Redesigning a minibinder against a SnoaL-like protein

The target was a SnoaL-like domain-containing protein from Actinomycetes.

Target sequence: MHMETVDRFRTAVEGRDADALGPLFAPEPRFFSPVKFAPFEGRAMVLGVFRVLLRRVFDDFRYVGELHGTAETEAGAAADSHLLIFRAVVGGKRIHGIDLIQLDDDGLIAEFTVMVRPLSAVTAIGEAVHAGLVAEALLPSGT

Starting binder: SAREARLEAARELEEKFEEYRESKERNADQGGYTPETLRLFGEWIDAMSNFMKKNIEYLESQQ

Here is the predicted structure of the unmutated complex.
Amino acid sequence: MHMETVDRFRTAVEGRDADALGPLFAPEPRFFSPVKFAPFEGRAMVLGVFRVLLRRVFDDFRYVGELHGTAETEAGAAADSHLLIFRAVVGGKRIHGIDLIQLDDDGLIAEFTVMVRPLSAVTAIGEAVHAGLVAEALLPSGT
Amino acid sequence: SAREARLEAARELEEKFEEYRESKERNADQGGYTPETLRLFGEWIDAMSNFMKKNIEYLESQQ
Repeated sequence: MHMETVDRFRTAVEGRDADALGPLFAPEPRFFSPVKFAPFEGRAMVLGVFRVLLRRVFDDFRYVGELHGTAETEAGAAADSHLLIFRAVVGGKRIHGIDLIQLDDDGLIAEFTVMVRPLSAVTAIGEAVHAGLVAEALLPSGT
Repeated sequence: SAREARLEAARELEEKFEEYRESKERNADQGGYTPETLRLFGEWIDAMSNFMKKNIEYLESQQ
């Protein structure tokens, strides 16, 4: 049972504490976003995505439930799997979301899948992430 | 250089975002999600992913 990892994940997200997320991820994590099929891969990339998501994307974010069990990862392995159900606002739009967290044998997050509805939520999330990347990493002369 | 690659990726990202936004606005009376707009959405997301990759490479080159 690796419920500690998921509890720590929830606490880090509620506190918008991206630095607390680093120890929770496997060495080669994969993040499956709602915006494209291919995952973001690797610790640096995945943690970078979370830094943006936690700081600028969601308003009124709250977890409203959890389900757990065993489910096959995208890679085909049976994994200790947790679904965290959330509500939020993005770009002024109310959204429903699910975080699927799948753990490796060491209890670390190996695959993370986000699913959201409706379609306008998917595009609003992309727009908010884009704005965050621009604000954080910007070329001062990008005009 | 890693710095130049990051700047180029950022310019491409802005260009792809503008193309997506313009298509979405042009088609707003149809809900804004035509096949063309969704294709441009995908291209924009690919540019975003590429920028994030170049940004990581740039930051690593500063160490």

All structures were modelled, and all effects on binding are estimates from those models, untested by experiment.

The first design combined A10→R, F41→L, I45→K and M52→G, and was predicted to be a large regression from the starting binder, the initial reference. No reliable binding arrangement emerged. In the reference, binder F41 lay against target V35 and T123, I45 against target V35 and K36, and M52 against target M45, V49 and L133. Glycine probably left that last, hydrophobic patch uncovered, and the new lysine may have repelled target K36, but the effects could not be separated.

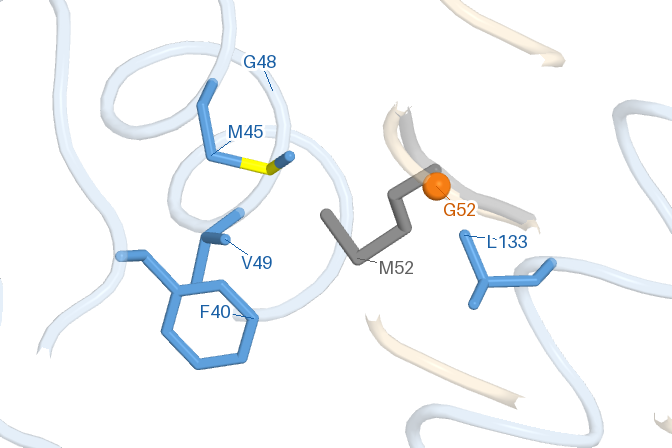
M52→G laid onto the reference pose, with the old side chain gray, the new residue orange and target residues, including M45, V49 and L133, blue. Only one of the repeated predictions is pictured each time, with dashes for its possible hydrogen bonds; some don't hold up in repeat predictions, and the text doesn't count them.

The F41→I and W44→Y design performed far worse than the reference in the prediction. Isoleucine kept target T123 but lost V35. Tyrosine preserved tryptophan's hydrogen bond to target H130 but gave up its packing against G126 and E127. Both smaller side chains covered less surface, and gains elsewhere, including a salt bridge from binder D46 to target K36, apparently could not compensate.

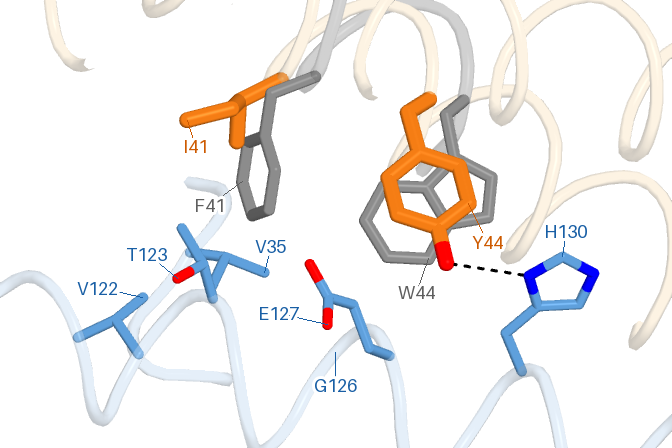
W44→Y and F41→I with target V35, T123, G126, E127 and H130.

Following L7→V and K24→L, the modelled complex was much less stable, and the binder's placement became uncertain. Binder L7 had made no lasting contact, whereas K24 had formed a salt bridge with target E127. Leucine cannot pair with a carboxylate, making that loss the likelier cause.

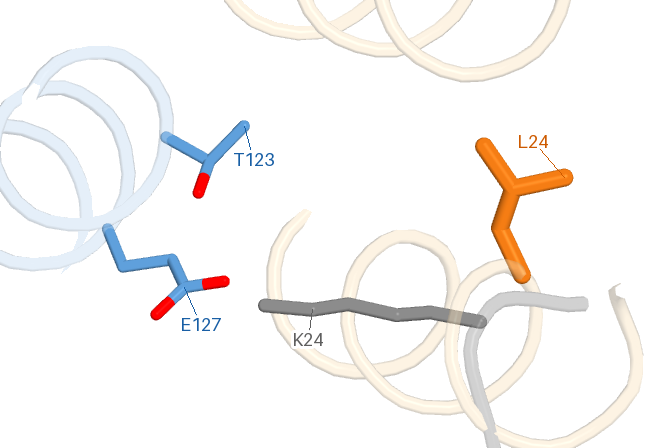
K24→L laid onto the reference pose, beside target T123 and E127.

Computed binding for M48→F was essentially unaltered, and the mutation was not kept. Methionine had touched target V129, H130 and L133, and the ring exchanged H130 for target F40. Binder W44 also lost its hydrogen bond to target H130, so gains and losses may have cancelled.

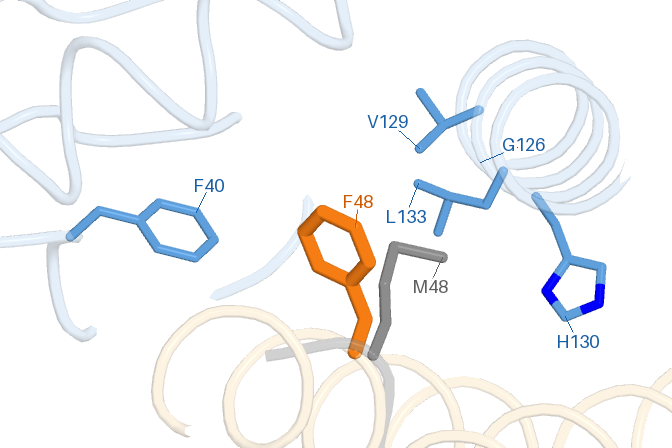
M48→F among target F40, V129, H130 and L133.

Together, Y20→T, K24→L, F41→Y and K53→W gave a steep predicted regression, with no dependable model of the complex. Binder Y20 and K24 had both held target E127, through a hydrogen bond and a salt bridge respectively. Short threonine and nonpolar leucine would struggle to replace them, although the other two mutations may also have contributed.

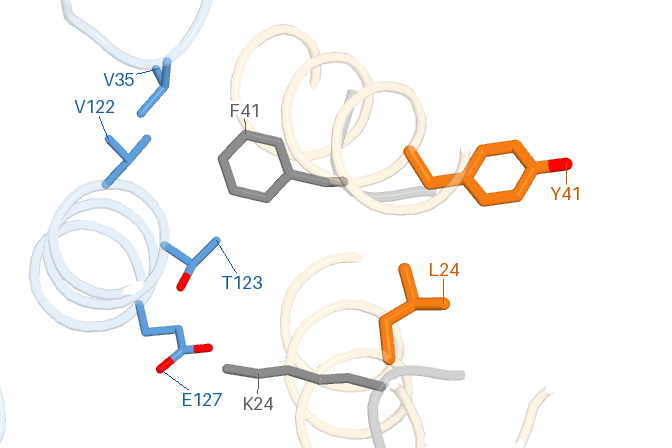
F41→Y and K24→L laid onto the reference pose, with target V35, V122, T123 and E127.

The L7→P and Y20→R design was predicted to perform far worse than the reference. Arginine formed a salt bridge with target E127 but lacked the tyrosine ring's packing there, and binder Y33 lost its packing against target T123. Position 7 still made no steady contact, but proline lacks a backbone amide hydrogen and may have disturbed the first helix.

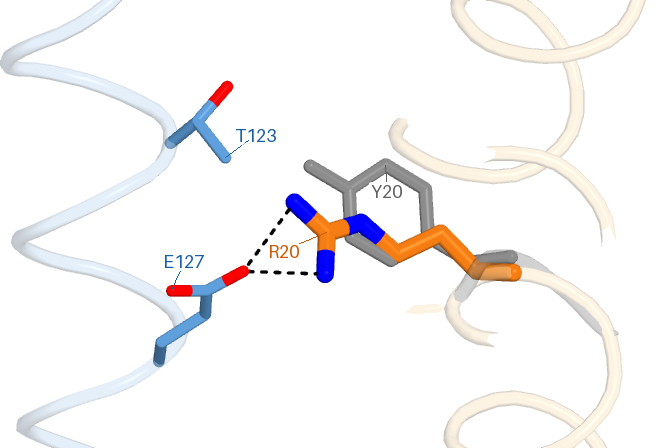
Y20→R beside target T123 and E127.

After E43→I, the complex was predicted to be more stable, and this design became the reference. Neither side chain at this position in the binder's second helix touched the target consistently, so the contacts do not explain the gain.

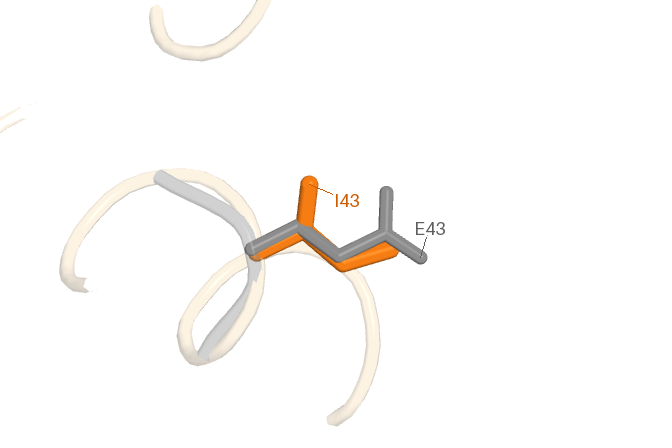
E43→I, with no target residue near enough to be drawn.

For E14→D, F41→I, S49→N and I56→V, computed binding was much weaker. Valine retained the contacts with target A44 and M45, asparagine settled against target F40, and position 14 remained marginal. Isoleucine at 41 again failed to reach target V35, while binder W44 let go of target H130 and binder M48 of target L133. This loosening along the second helix plausibly caused the decline.

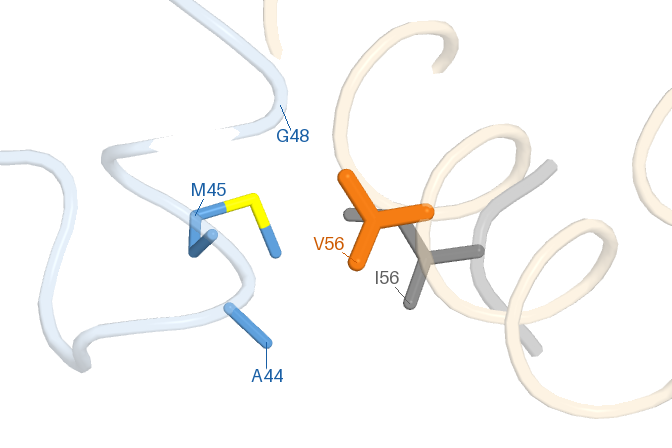
I56→V near target A44, M45 and G48.

Pairing R6→M with S49→A brought no appreciable predicted change, so the reference stayed. Binder R6 had only grazed target A137, and methionine found no steady partner. Alanine rested against target F40, which serine had merely brushed in the reference, but the pair showed no net benefit.

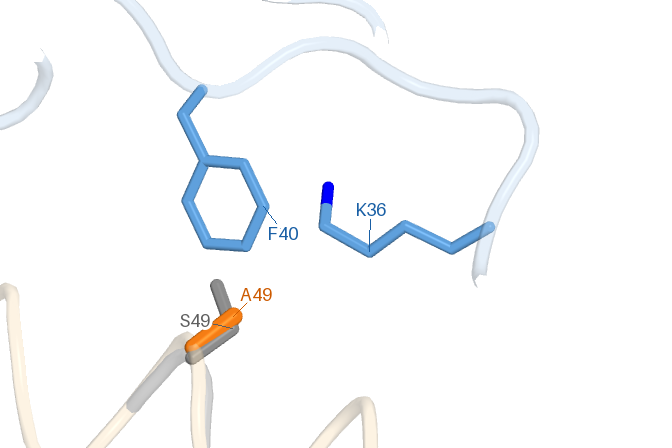
S49→A beside target K36 and F40.

The L13→I design performed worse than the reference in the model. Isoleucine, in the first helix, kept target H130 and added L139. Despite other new contacts, binder W44 lost its hydrogen bond to target H130, and binder M48 withdrew from target V129 and L133. Branching close to the backbone may have displaced these neighbors.

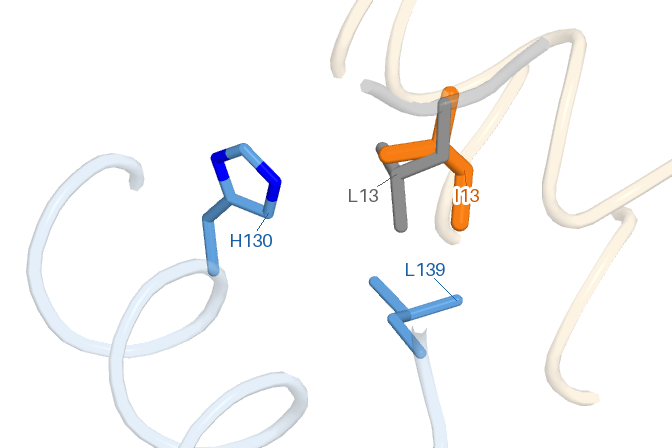
L13→I with target H130 and L139.

Following M48→Y, the predicted complex was less stable. Like phenylalanine earlier, tyrosine kept target V129 and L133 and traded H130 for F40, but this time binder M52 lost target V49. Since phenylalanine had been tolerated, the added hydroxyl probably suited this nonpolar site poorly.

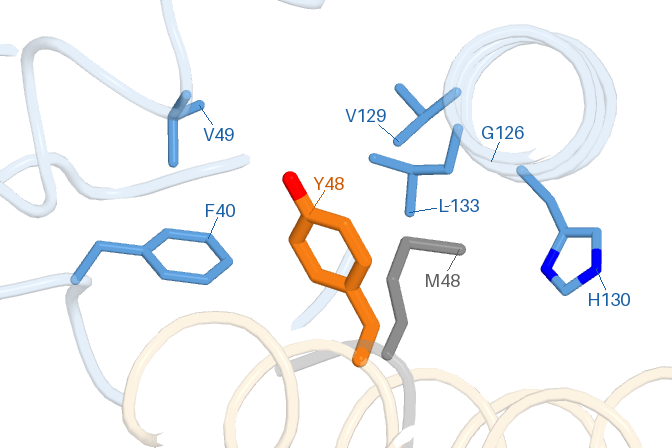
M48→Y among target F40, V49, V129, H130 and L133.

Computed binding for A10→F with S49→A was tighter, and both mutations joined E43→I in the reference. Where binder A10 had lacked a steady contact, phenylalanine reached the hydrophobic target residues V134 and A137. Binder A49 again met target F40. Because S49→A had brought no gain alongside R6→M, the new ring was the likelier contributor, though it was never tested alone.

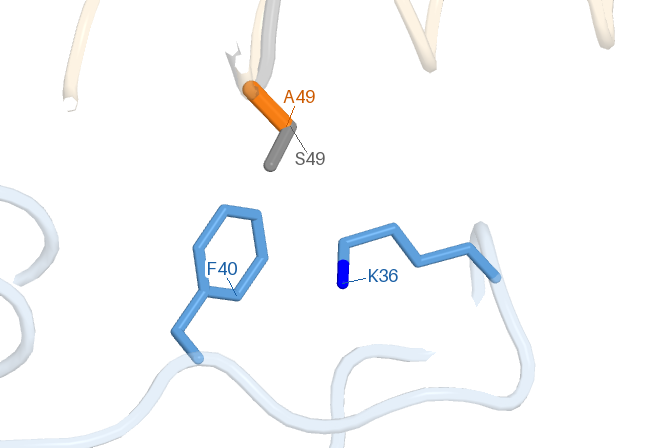
S49→A with target K36 and F40.

The combination L13→F, Y33→L, W44→F and N55→R was a predicted improvement and became the reference. Binder F13 kept target H130 and added L133. In the loop, binder L33 preserved the packing against target L119, S120 and T123 without tyrosine's hydrogen bond. Binder F44 stayed against target G126 and H130, losing the E127 contact and the hydrogen bond to H130, while R55 gained a salt bridge with target E136.

Nearby, binder L38 reached target L119, and binder F41 extended to target V122 and G126. Broader packing may have outweighed the lost hydrogen bonds, but no single mutation could be credited.

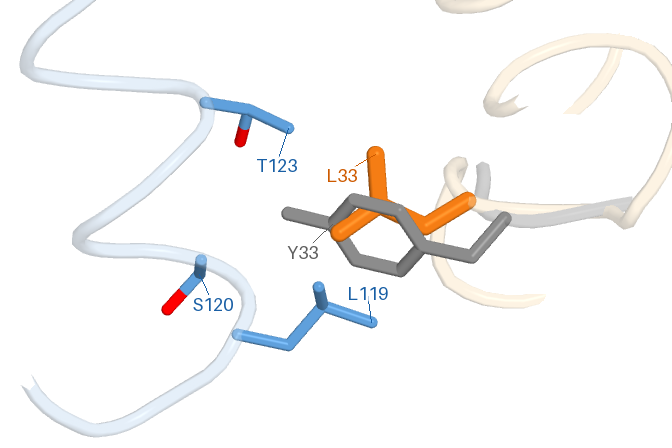
Y33→L beside target L119, S120 and T123.

The R55→N reversion, modelled with the target, seemed about as strong a binder as the reference, which kept R55. The salt bridge to target E136 disappeared, as did the contact between binder F51 and target L133. The preceding gain therefore probably came from the other three mutations. A salt bridge can add little when water solvates its partners equally well.

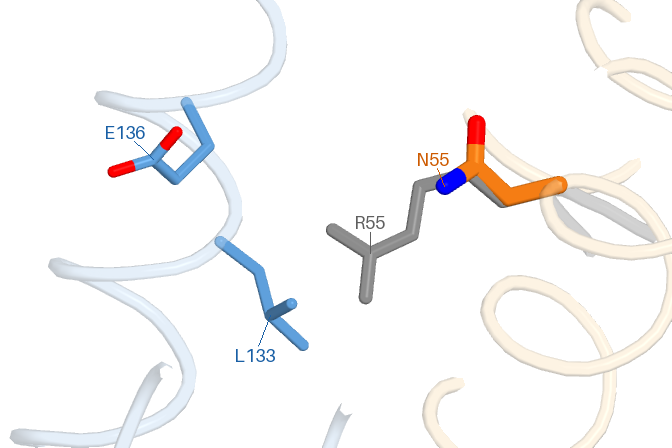
R55→N near target L133 and E136.

With L33→S and F41→T, the modelled complex was far less stable. Serine retained only target L119, and threonine kept target V35 and T123 but lost V122 and G126. Binder F44 and M48 also parted from target H130. The small polar side chains presumably could not cover this target helix as leucine and phenylalanine had.

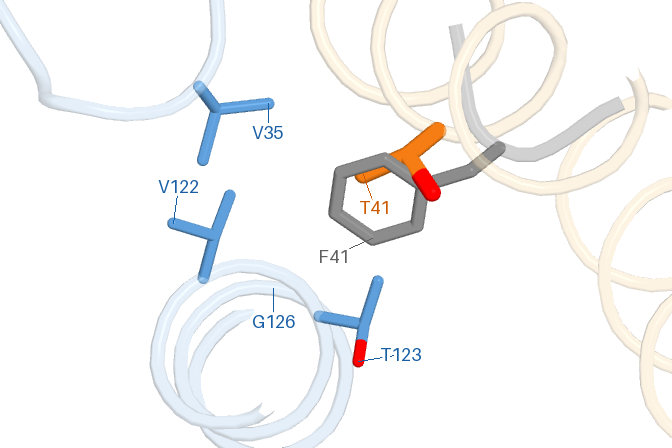
F41→T with target V35, V122, T123 and G126.

For F17→Y, K24→Q, F41→A and F44→S, computed binding was far weaker, and the binder could not be placed reliably. Binder F17 had rested against target E127 and H130, and K24 had supplied a countercharge to E127 that glutamine lacks. Alanine and serine removed the rings covering target G126 and its neighbors. Any of these changes could have contributed.

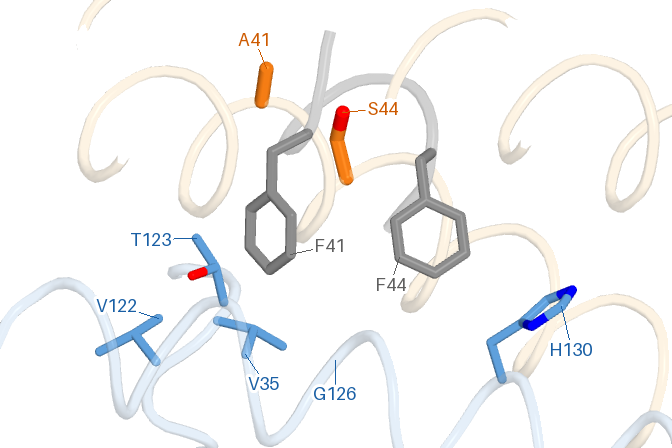
F41→A and F44→S laid onto the reference pose, with target V35, V122, T123, G126 and H130.

The best design carried A10→F, L13→F, Y33→L, E43→I, W44→F, S49→A and N55→R. It was predicted to bind far better than the starting binder, with a confidently modelled interface.

Final sequence: SAREARLEAFREFEEKFEEYRESKERNADQGGLTPETLRLFGIFIDAMANFMKKRIEYLESQQ

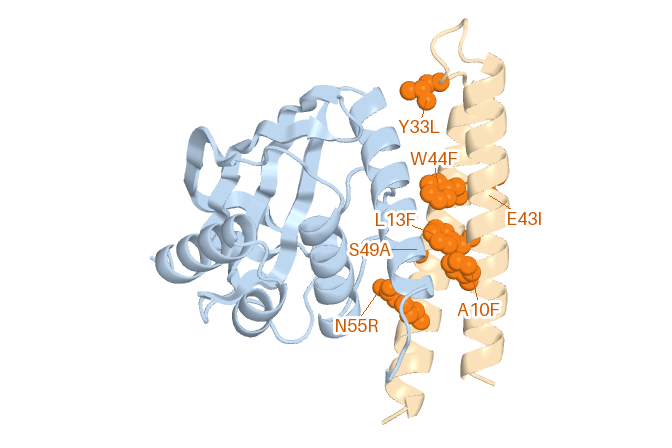
The final complex, with the target pale blue, the binder pale orange and the side chains that differ from the start as orange spheres.

The predictions favor broad hydrophobic coverage of the target helix running from L119 to A137. The binder supplied it with leucines at 33 and 38, phenylalanines at 10, 13, 17, 41, 44 and 51, and methionine at 48, where phenylalanine was also tolerated. Alongside, nonpolar binder I45, A49, M52 and I56 covered the target surface around V35, F40 and M45. Among polar contacts, the predictions favor keeping binder Y20 and K24 on target E127, whereas the hydrogen bonds from binder positions 33 and 44 and the salt bridge from 55 appeared dispensable. Isoleucine was preferred to glutamate at 43 for reasons the contacts did not reveal.

The models argue against isoleucine at binder position 13 and tyrosine at 48, each unfavorable alone. Less directly, they discourage proline in the first helix and very small residues at 33, 44 or 52. Every design that replaced binder F41 or K24 fared far worse, though always with other mutations present, so the predictions favor preserving both that ring and that positive charge.